User: The target is 50S ribosomal protein L29 from Gluconobacter, and the binder is an antibody Fv. What is the site like?

Target sequence: MMSRELKELETARSEMREVRDFLKRADVKAALSGLNSDALFEVTFRASRSIVRINNVIERQQQLETA

Starting Fv: VH: QVQLVQSGAEVKKPGASVKVSCKASGYTFTDYYIHWVRQAPGQGLEWVGWISPDFGEKFYAQKFRGRVTMTRDTSISTAYMELSRLRSDDTAVYYCARLSLTDYSSFLAYWGRGTLVTVSS VL: QAVLTQPPSVSGAPGQRVTISCTGSSSNIGKGYDVHWYQQLPGTAPKLLIYGNNERPSGVPDRFSGSKSGTSASLAITGLQAEDEADYYCQSSDRNPRILVFGGGTQLTVL

Computed backbone of the complex, before any changes:
Amino acid sequence: MMSRELKELETARSEMREVRDFLKRADVKAALSGLNSDALFEVTFRASRSIVRINNVIERQQQLETA
Amino acid sequence: QVQLVQSGAEVKKPGASVKVSCKASGYTFTDYYIHWVRQAPGQGLEWVGWISPDFGEKFYAQKFRGRVTMTRDTSISTAYMELSRLRSDDTAVYYCARLSLTDYSSFLAYWGRGTLVTVSS
Amino acid sequence: QAVLTQPPSVSGAPGQRVTISCTGSSSNIGKGYDVHWYQQLPGTAPKLLIYGNNERPSGVPDRFSGSKSGTSASLAITGLQAEDEADYYCQSSDRNPRILVFGGGTQLTVL
């Protein structure tokens, strides 16, 4: 059974994966590339980084709940 | 325990192609970029490129464009690097490495043991 | 010529302090990208030694330290030991975060 804390963290990770996937869509990249292609990459990079940070928190929480 | 397990050593003739594999475990494969870095005997590290396993997006160093292809199979958490039209100066150990992120740069926290590719007549 | 320039070799006696420089330009280190350092013992894969200019991963002794200033970075090793004999590489990004660049490597000899 998953705790409320783990459920909230997994929901946040899922939503951030959706943001990352949206930013990586070919039509989104085409629409936004005229603004600043480096800035678009940087925003996408930050979304990926947020997923990694959430993964780390989930791992720590899982260890705490099974200890 | 993040692990990157690479395929075994290869011996190839000039003009052939080689495909090196990198099987990941211990983490969510599609969340992290995989980089490929090579090292010729007695030489330094040379970045080849990366693949993002989620959608298969890739970016190659200029030197390798037109000869390198990076792919992945998410069902078995495996990344691949294929180098074509091999030359003797492609003889090197080829490493895969997993990206770990900071705010404004990428560093390679986890490395495979490397795959020796020897190109000789 | 490597994008990031390192001395080909440095040496020191046990217990001494050595430094290894990593000189870049305005398109890489000078653009604000972090510098990372890798240690490679003979016959092994590179191992992360310093990340984010000056952060040590777990298991790396505090006698290893890093710094960055302007377009250059430096790795310092104090209390030099025989097992520190290895090749050392700096790494950063160049022009944008997609592009990784390595220094040419420095062979450290402990005399």

Advisor: It is helical and rich in arginine, with some hydrophobic side chains. All structures and binding outcomes here are computed predictions, not measurements. Binder residues are marked HC or LC for heavy or light chain, and unmarked residues are the target's. Numbering is sequential along each chain.

User: Does HC Asp54→Ile do anything to binding?

Advisor: Yes, it weakens predicted binding. In CDR-H2, HC Asp54 forms salt bridges with Arg20 and Lys24, despite lying near Asp21. Isoleucine cannot pair with those charges, a likely cause, though the candidate has no reliable pose.

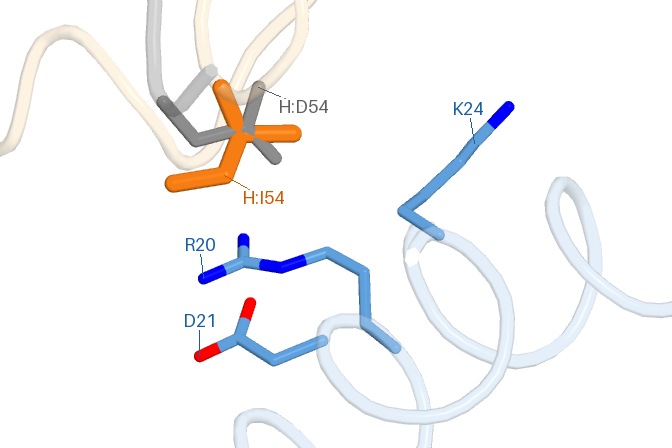
HC Asp54→Ile, with the old side chain gray, the new one orange, and target Arg20, Asp21 and Lys24 blue. These views use one predicted model apiece and draw its polar contacts as dashes; some don't hold up in repeat predictions, and the text doesn't count them.

User: Is HC Asp31→Ser worth pursuing?

Advisor: No, it is predicted to bind worse. HC Asp31 in CDR-H1 pairs with Arg17 and Arg20, rests against Ile51 and hydrogen-bonds to Asn55. The candidate's placement is uncertain, but the missing charge probably matters.

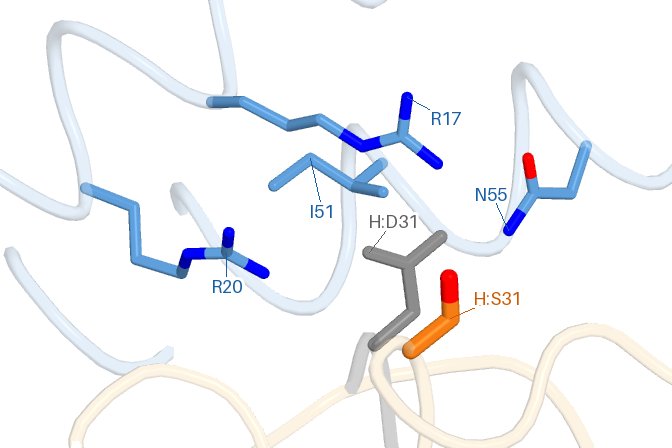
HC Asp31→Ser laid onto the earlier pose, with Arg17, Arg20, Ile51 and Asn55.

User: Is HC Asp54→Asn tighter or looser than the start?

Advisor: Looser, as modelled. Asparagine keeps aspartate's size without its charge, suggesting that attraction to Arg20 and Lys24 is what counts. No dependable structure confirms this.

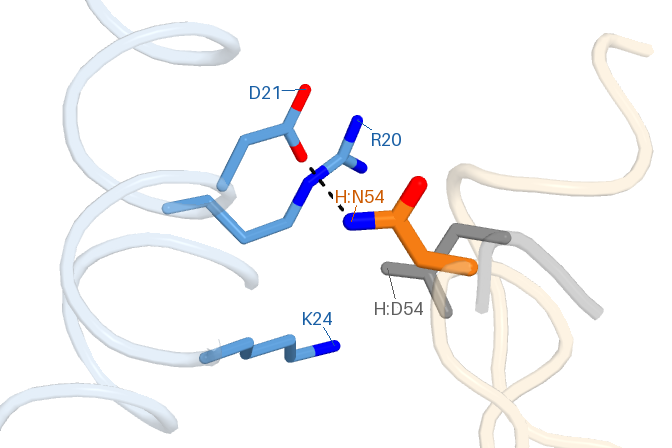
HC Asp54→Asn, with Arg20, Asp21 and Lys24.

User: Does LC Pro97→Thr affect binding at all?

Advisor: Not really, it is predicted to be neutral. This CDR-L3 proline lies against Phe41, whereas threonine only grazes Phe45. HC Leu101 also trades Phe45 for Arg53. The start remains the template, the design each candidate is built on.

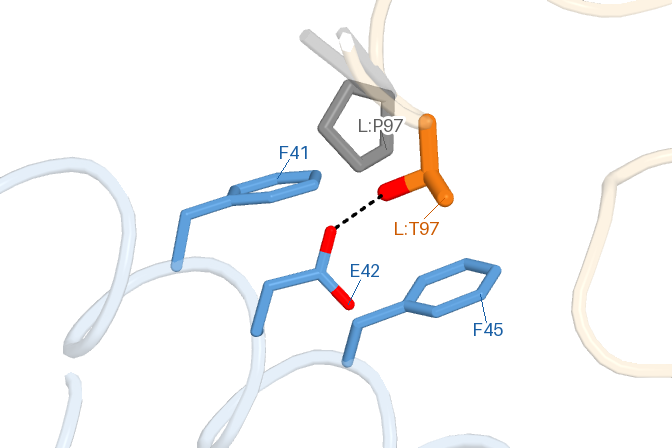
LC Pro97→Thr, with Phe41, Glu42 and Phe45.

User: Is HC Tyr33→Thr worth taking further?

Advisor: Not for binding, which is predicted to stay about the same. The CDR-H1 tyrosine only brushes Lys24 and Phe41, and threonine makes no lasting contact, so little seems to be lost.

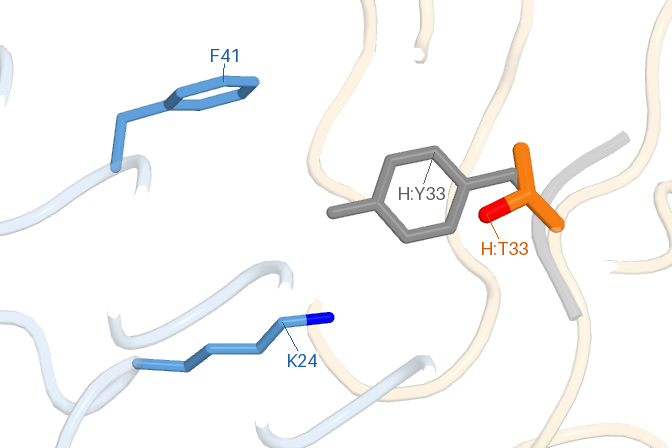
HC Tyr33→Thr, with Lys24 and Phe41.

User: Does HC Leu101→Tyr make a tighter or looser binder?

Advisor: Far tighter, by prediction, and it becomes the template. Both residues at this CDR-H3 position nestle against Phe45, Ser48, Arg49 and Val52. The larger ring may fill that surface better, but the unchanged partners do not explain the gain.

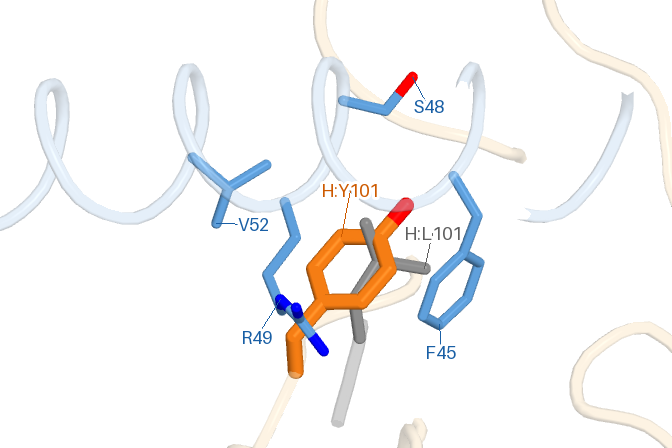
HC Leu101→Tyr, with Phe45, Ser48, Arg49 and Val52.

User: Does HC Tyr33→Phe make any difference?

Advisor: Yes, it weakens modelled binding. Tyrosine skims Phe41, Thr44 and Ser48, while phenylalanine, lacking the hydroxyl, settles against Ser48. These contacts give no clear reason for the loss.

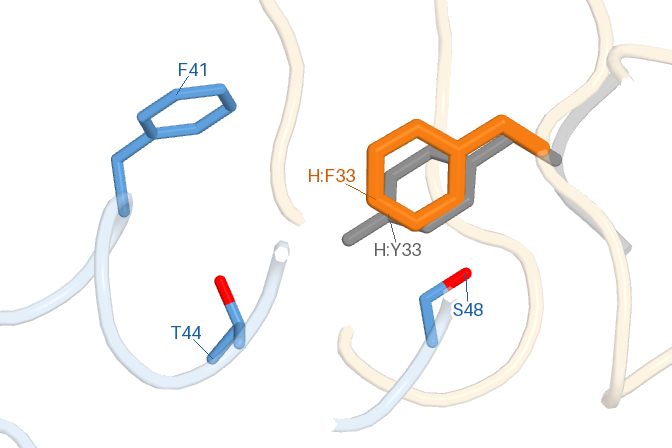
HC Tyr33→Phe, with Phe41, Thr44 and Ser48.

User: Is combining HC Leu99→Pro, HC Ser100→Glu and HC Tyr101→Leu worthwhile?

Advisor: No, it is predicted to bind far worse. HC position 99 has no stable contact either way, and HC Glu100 adds only a glancing touch of Asn56. HC Leu101 lacks the tyrosine's Val52 contact, although HC Asp103 gains a salt bridge to Arg49. Losing the ring probably hurts, and proline may constrain the loop, but their shares are unknown.

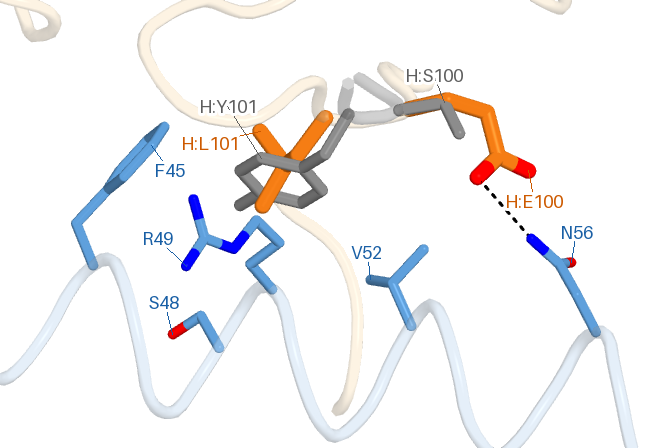
HC Tyr101→Leu and HC Ser100→Glu, with Phe45, Ser48, Arg49, Val52 and Asn56.

User: With HC Tyr33→Phe, HC Tyr101→Leu and LC Pro97→Glu together, is binding tighter or looser?

Advisor: Tighter in the prediction, so all three enter the template. The pose shifts, and HC Phe33 takes over Phe45, Ser48, Arg49 and Val52, the patch HC Tyr101 occupies in the previous template. HC Leu101 sits against Arg49, Val52 and Arg53. LC Glu97 replaces proline's Phe45 contact with salt bridges to Arg46 and Arg49.

Elsewhere, HC Trp50 reaches Phe45 and HC Ser52 hydrogen-bonds to Ser48, while HC Asp103 loses its Arg53 salt bridge. Each HC change is unfavorable alone, so the gain presumably depends on the glutamate or on the combination.

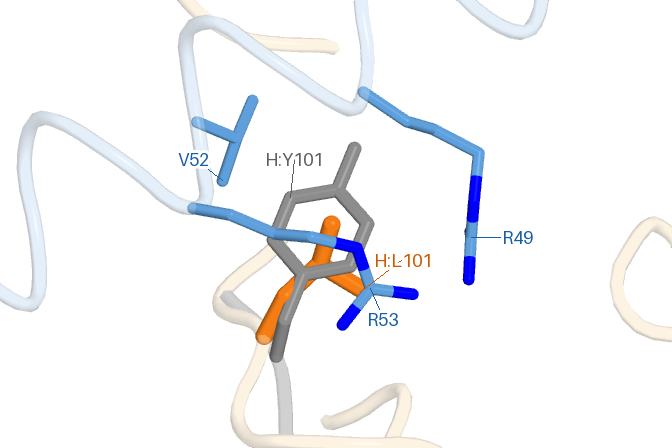
HC Tyr101→Leu, with the old binder laid onto the new pose beside Arg49, Val52 and Arg53.

User: Does HC Lys58→Arg alter binding?

Advisor: Not really, the computed effect is neutral. Both positive side chains merely graze Phe41, and the template keeps lysine.

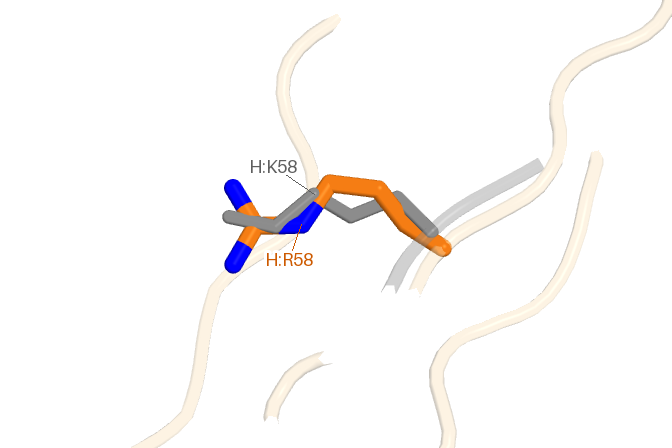
HC Lys58→Arg, with no target residue near enough to draw.

User: Is LC Arg98→Gly worth following up?

Advisor: No, expected binding is far worse. LC Arg98 lies along Phe41 and Phe45 and forms a salt bridge with Glu42. Glycine can supply neither packing nor charge, which plausibly explains the drop, though its pose is unresolved.

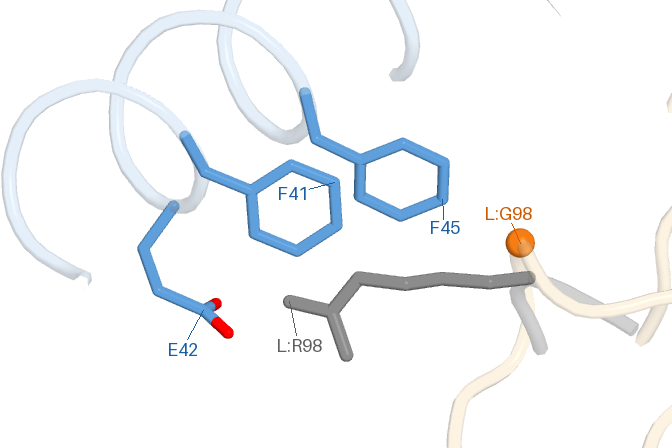
LC Arg98→Gly, with Phe41, Glu42 and Phe45.

User: Relative to the template, is HC Glu57→Asn tighter or looser?

Advisor: It is predicted to be tighter and is carried forward. Both residues contact Phe41 and hydrogen-bond to Thr44. Nearby, HC Asp54 gains a hydrogen bond to Ser48 and leaves both Lys24 and the like-charged Asp21, while LC Arg98 nears Arg46. The benefit may come indirectly from CDR-H2 resettling.

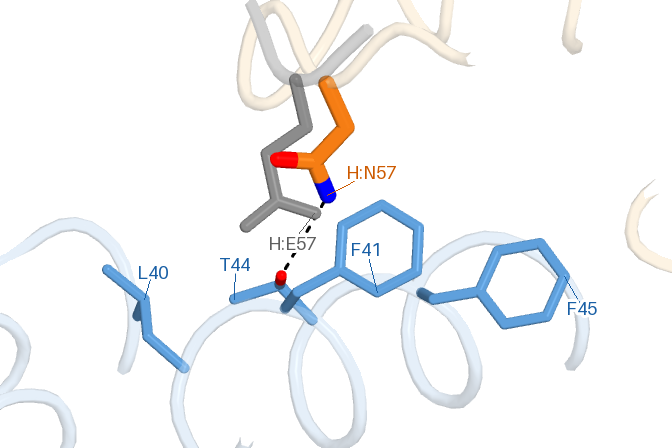
HC Glu57→Asn, with Leu40, Phe41, Thr44 and Phe45.

User: Do HC Phe55→Asn, HC Arg98→Lys and HC Asp103→Leu together affect binding?

Advisor: Yes, they weaken predicted binding. HC Phe55 packs against Arg20, Leu23, Lys24 and Thr44, whereas asparagine just brushes Thr44 and Ser48. HC Lys98 drops arginine's salt bridge to Glu59, and the backbone hydrogen bond to Arg53 passes from HC position 103 to HC Thr102. Any of these could contribute.

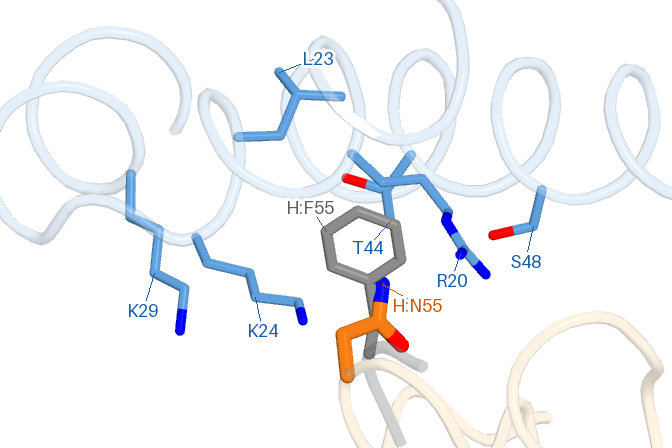
HC Phe55→Asn, with Arg20, Leu23, Lys24, Thr44 and Ser48.

User: Is a candidate with HC Thr30→Glu, HC Phe33→Leu and HC Phe55→Met worth pursuing?

Advisor: No, modelled binding is far worse. HC Glu30 keeps the backbone hydrogen bond to Arg20, but HC Leu33 retains only a faint touch of Phe45, and HC Met55 misses Arg20. Ser48 also loses its hydrogen bonds to HC Ser52 and HC Asp54. Reduced aromatic packing is a plausible cause, though no change is isolated.

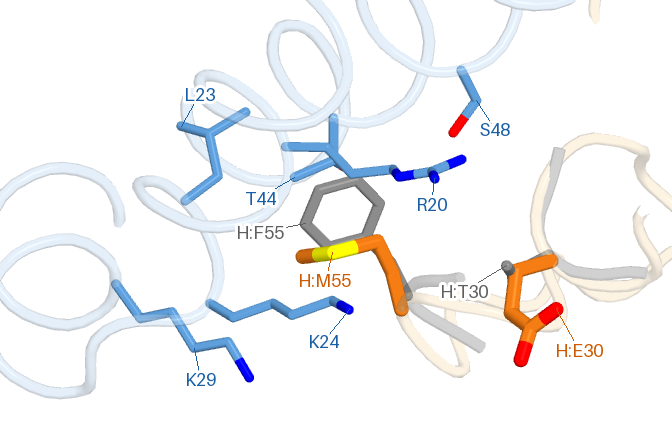
HC Phe55→Met and HC Thr30→Glu, with Arg20, Leu23, Lys24, Thr44 and Ser48.

User: Does HC Asp54→Arg tighten or loosen binding?

Advisor: It is predicted to loosen it greatly. The aspartate now pairs with Arg20 and hydrogen-bonds to Ser48. Arginine would probably repel Arg20 and crowd the site, though the candidate cannot be placed reliably.

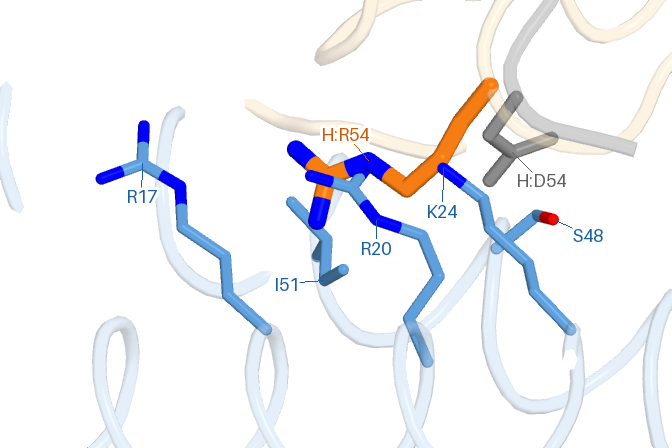
HC Asp54→Arg laid onto the earlier pose, with Arg17, Arg20, Lys24, Ser48 and Ile51.

User: Do HC Thr30→Ile, HC Asp54→Glu and LC Asn96→Glu jointly have any effect?

Advisor: Yes, they sharply weaken computed binding. HC Ile30 keeps the backbone bond to Arg20 and adds packing there. HC Glu54 pairs with Lys24 instead of Arg20 and loses Ser48. LC Glu96 gives up asparagine's backbone bond to Arg46, and LC Glu97 loses its bridge to that residue. Acid placement seems to matter more than total charge, but no single change can be blamed.

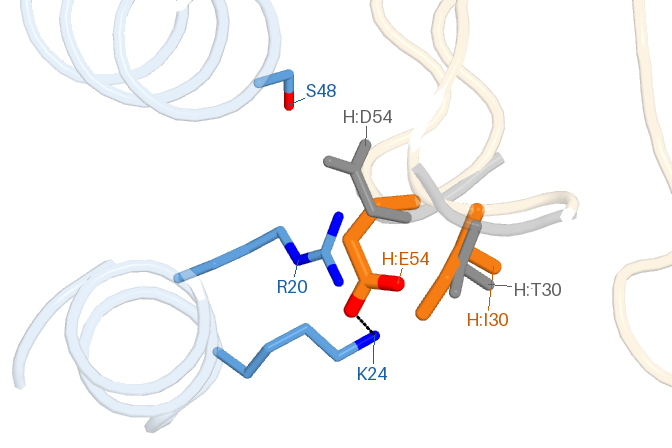
HC Asp54→Glu and HC Thr30→Ile, with Arg20, Lys24 and Ser48.

User: Is HC Phe55→Trp worth keeping?

Advisor: No, it is expected to bind worse. Tryptophan retains Leu23, Lys24 and Thr44 but exchanges Arg20 for Lys29, so the larger ring may fit less well.

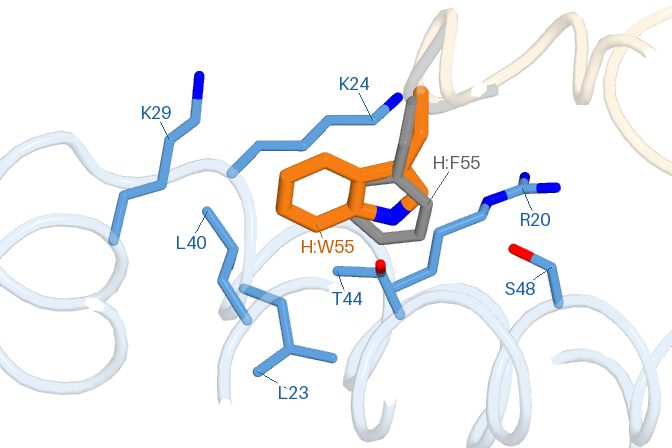
HC Phe55→Trp, with Arg20, Leu23, Lys24, Lys29 and Thr44.

User: On this template, is HC Asp31→Ser tighter or looser?

Advisor: Far looser, by prediction. The salt bridges to Arg17 and Arg20, the Ile51 packing and the Asn55 hydrogen bond all fade to light touches, and HC Thr30 loses its backbone bond to Arg20. A short, neutral serine apparently cannot anchor this loop.

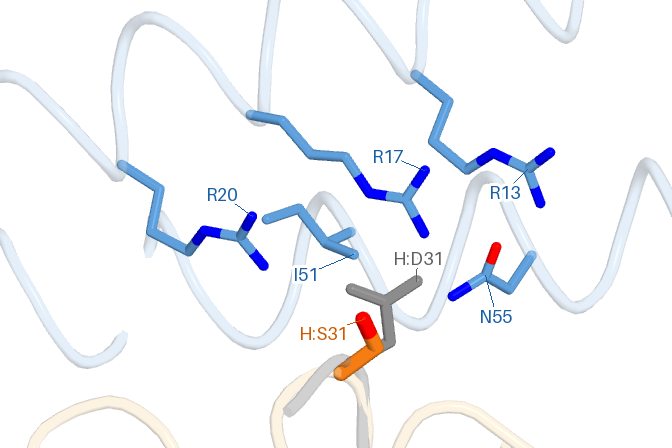
HC Asp31→Ser, with Arg13, Arg17, Arg20, Ile51 and Asn55.

User: Which design ranks best overall?

Advisor: The one carrying HC Tyr33→Phe, HC Glu57→Asn and LC Pro97→Glu, with HC position 101 back at leucine. It is predicted to bind far better than the start, with a confidently modelled interface.

Final Fv: VH: QVQLVQSGAEVKKPGASVKVSCKASGYTFTDYFIHWVRQAPGQGLEWVGWISPDFGNKFYAQKFRGRVTMTRDTSISTAYMELSRLRSDDTAVYYCARLSLTDYSSFLAYWGRGTLVTVSS VL: QAVLTQPPSVSGAPGQRVTISCTGSSSNIGKGYDVHWYQQLPGTAPKLLIYGNNERPSGVPDRFSGSKSGTSASLAITGLQAEDEADYYCQSSDRNERILVFGGGTQLTVL

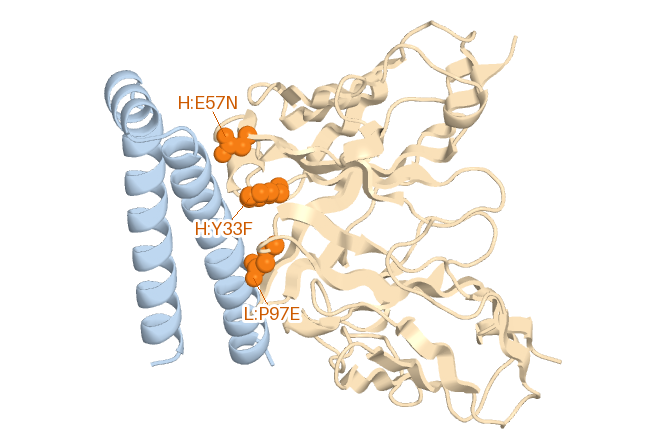
The final complex, with the target pale blue, the binder pale orange and side chains that differ from the start as orange spheres.

User: What does this target want from a binder?

Advisor: The predictions favor well-placed acids facing its arginines: HC Asp31 at Arg17 and Arg20, HC Asp54 at Arg20, and LC Glu97, assessed only in combination, at Arg46 and Arg49. They also favor an aromatic ring on the Phe45, Ser48, Arg49 and Val52 patch, supplied by HC Tyr101 or, in the shifted pose, HC Phe33. HC Phe55 suits the surface around Leu23, neutral HC Asn57 is preferred over glutamate, and LC Arg98 provides both packing on Phe41 and Phe45 and a charge for Glu42.

They argue against neutralizing either anchoring aspartate, putting a positive charge at HC position 54, enlarging HC Phe55 to tryptophan or removing the LC Arg98 side chain. Less certainly, since the evidence comes from combined changes, they discourage giving up the rings of HC Phe33 and HC Phe55.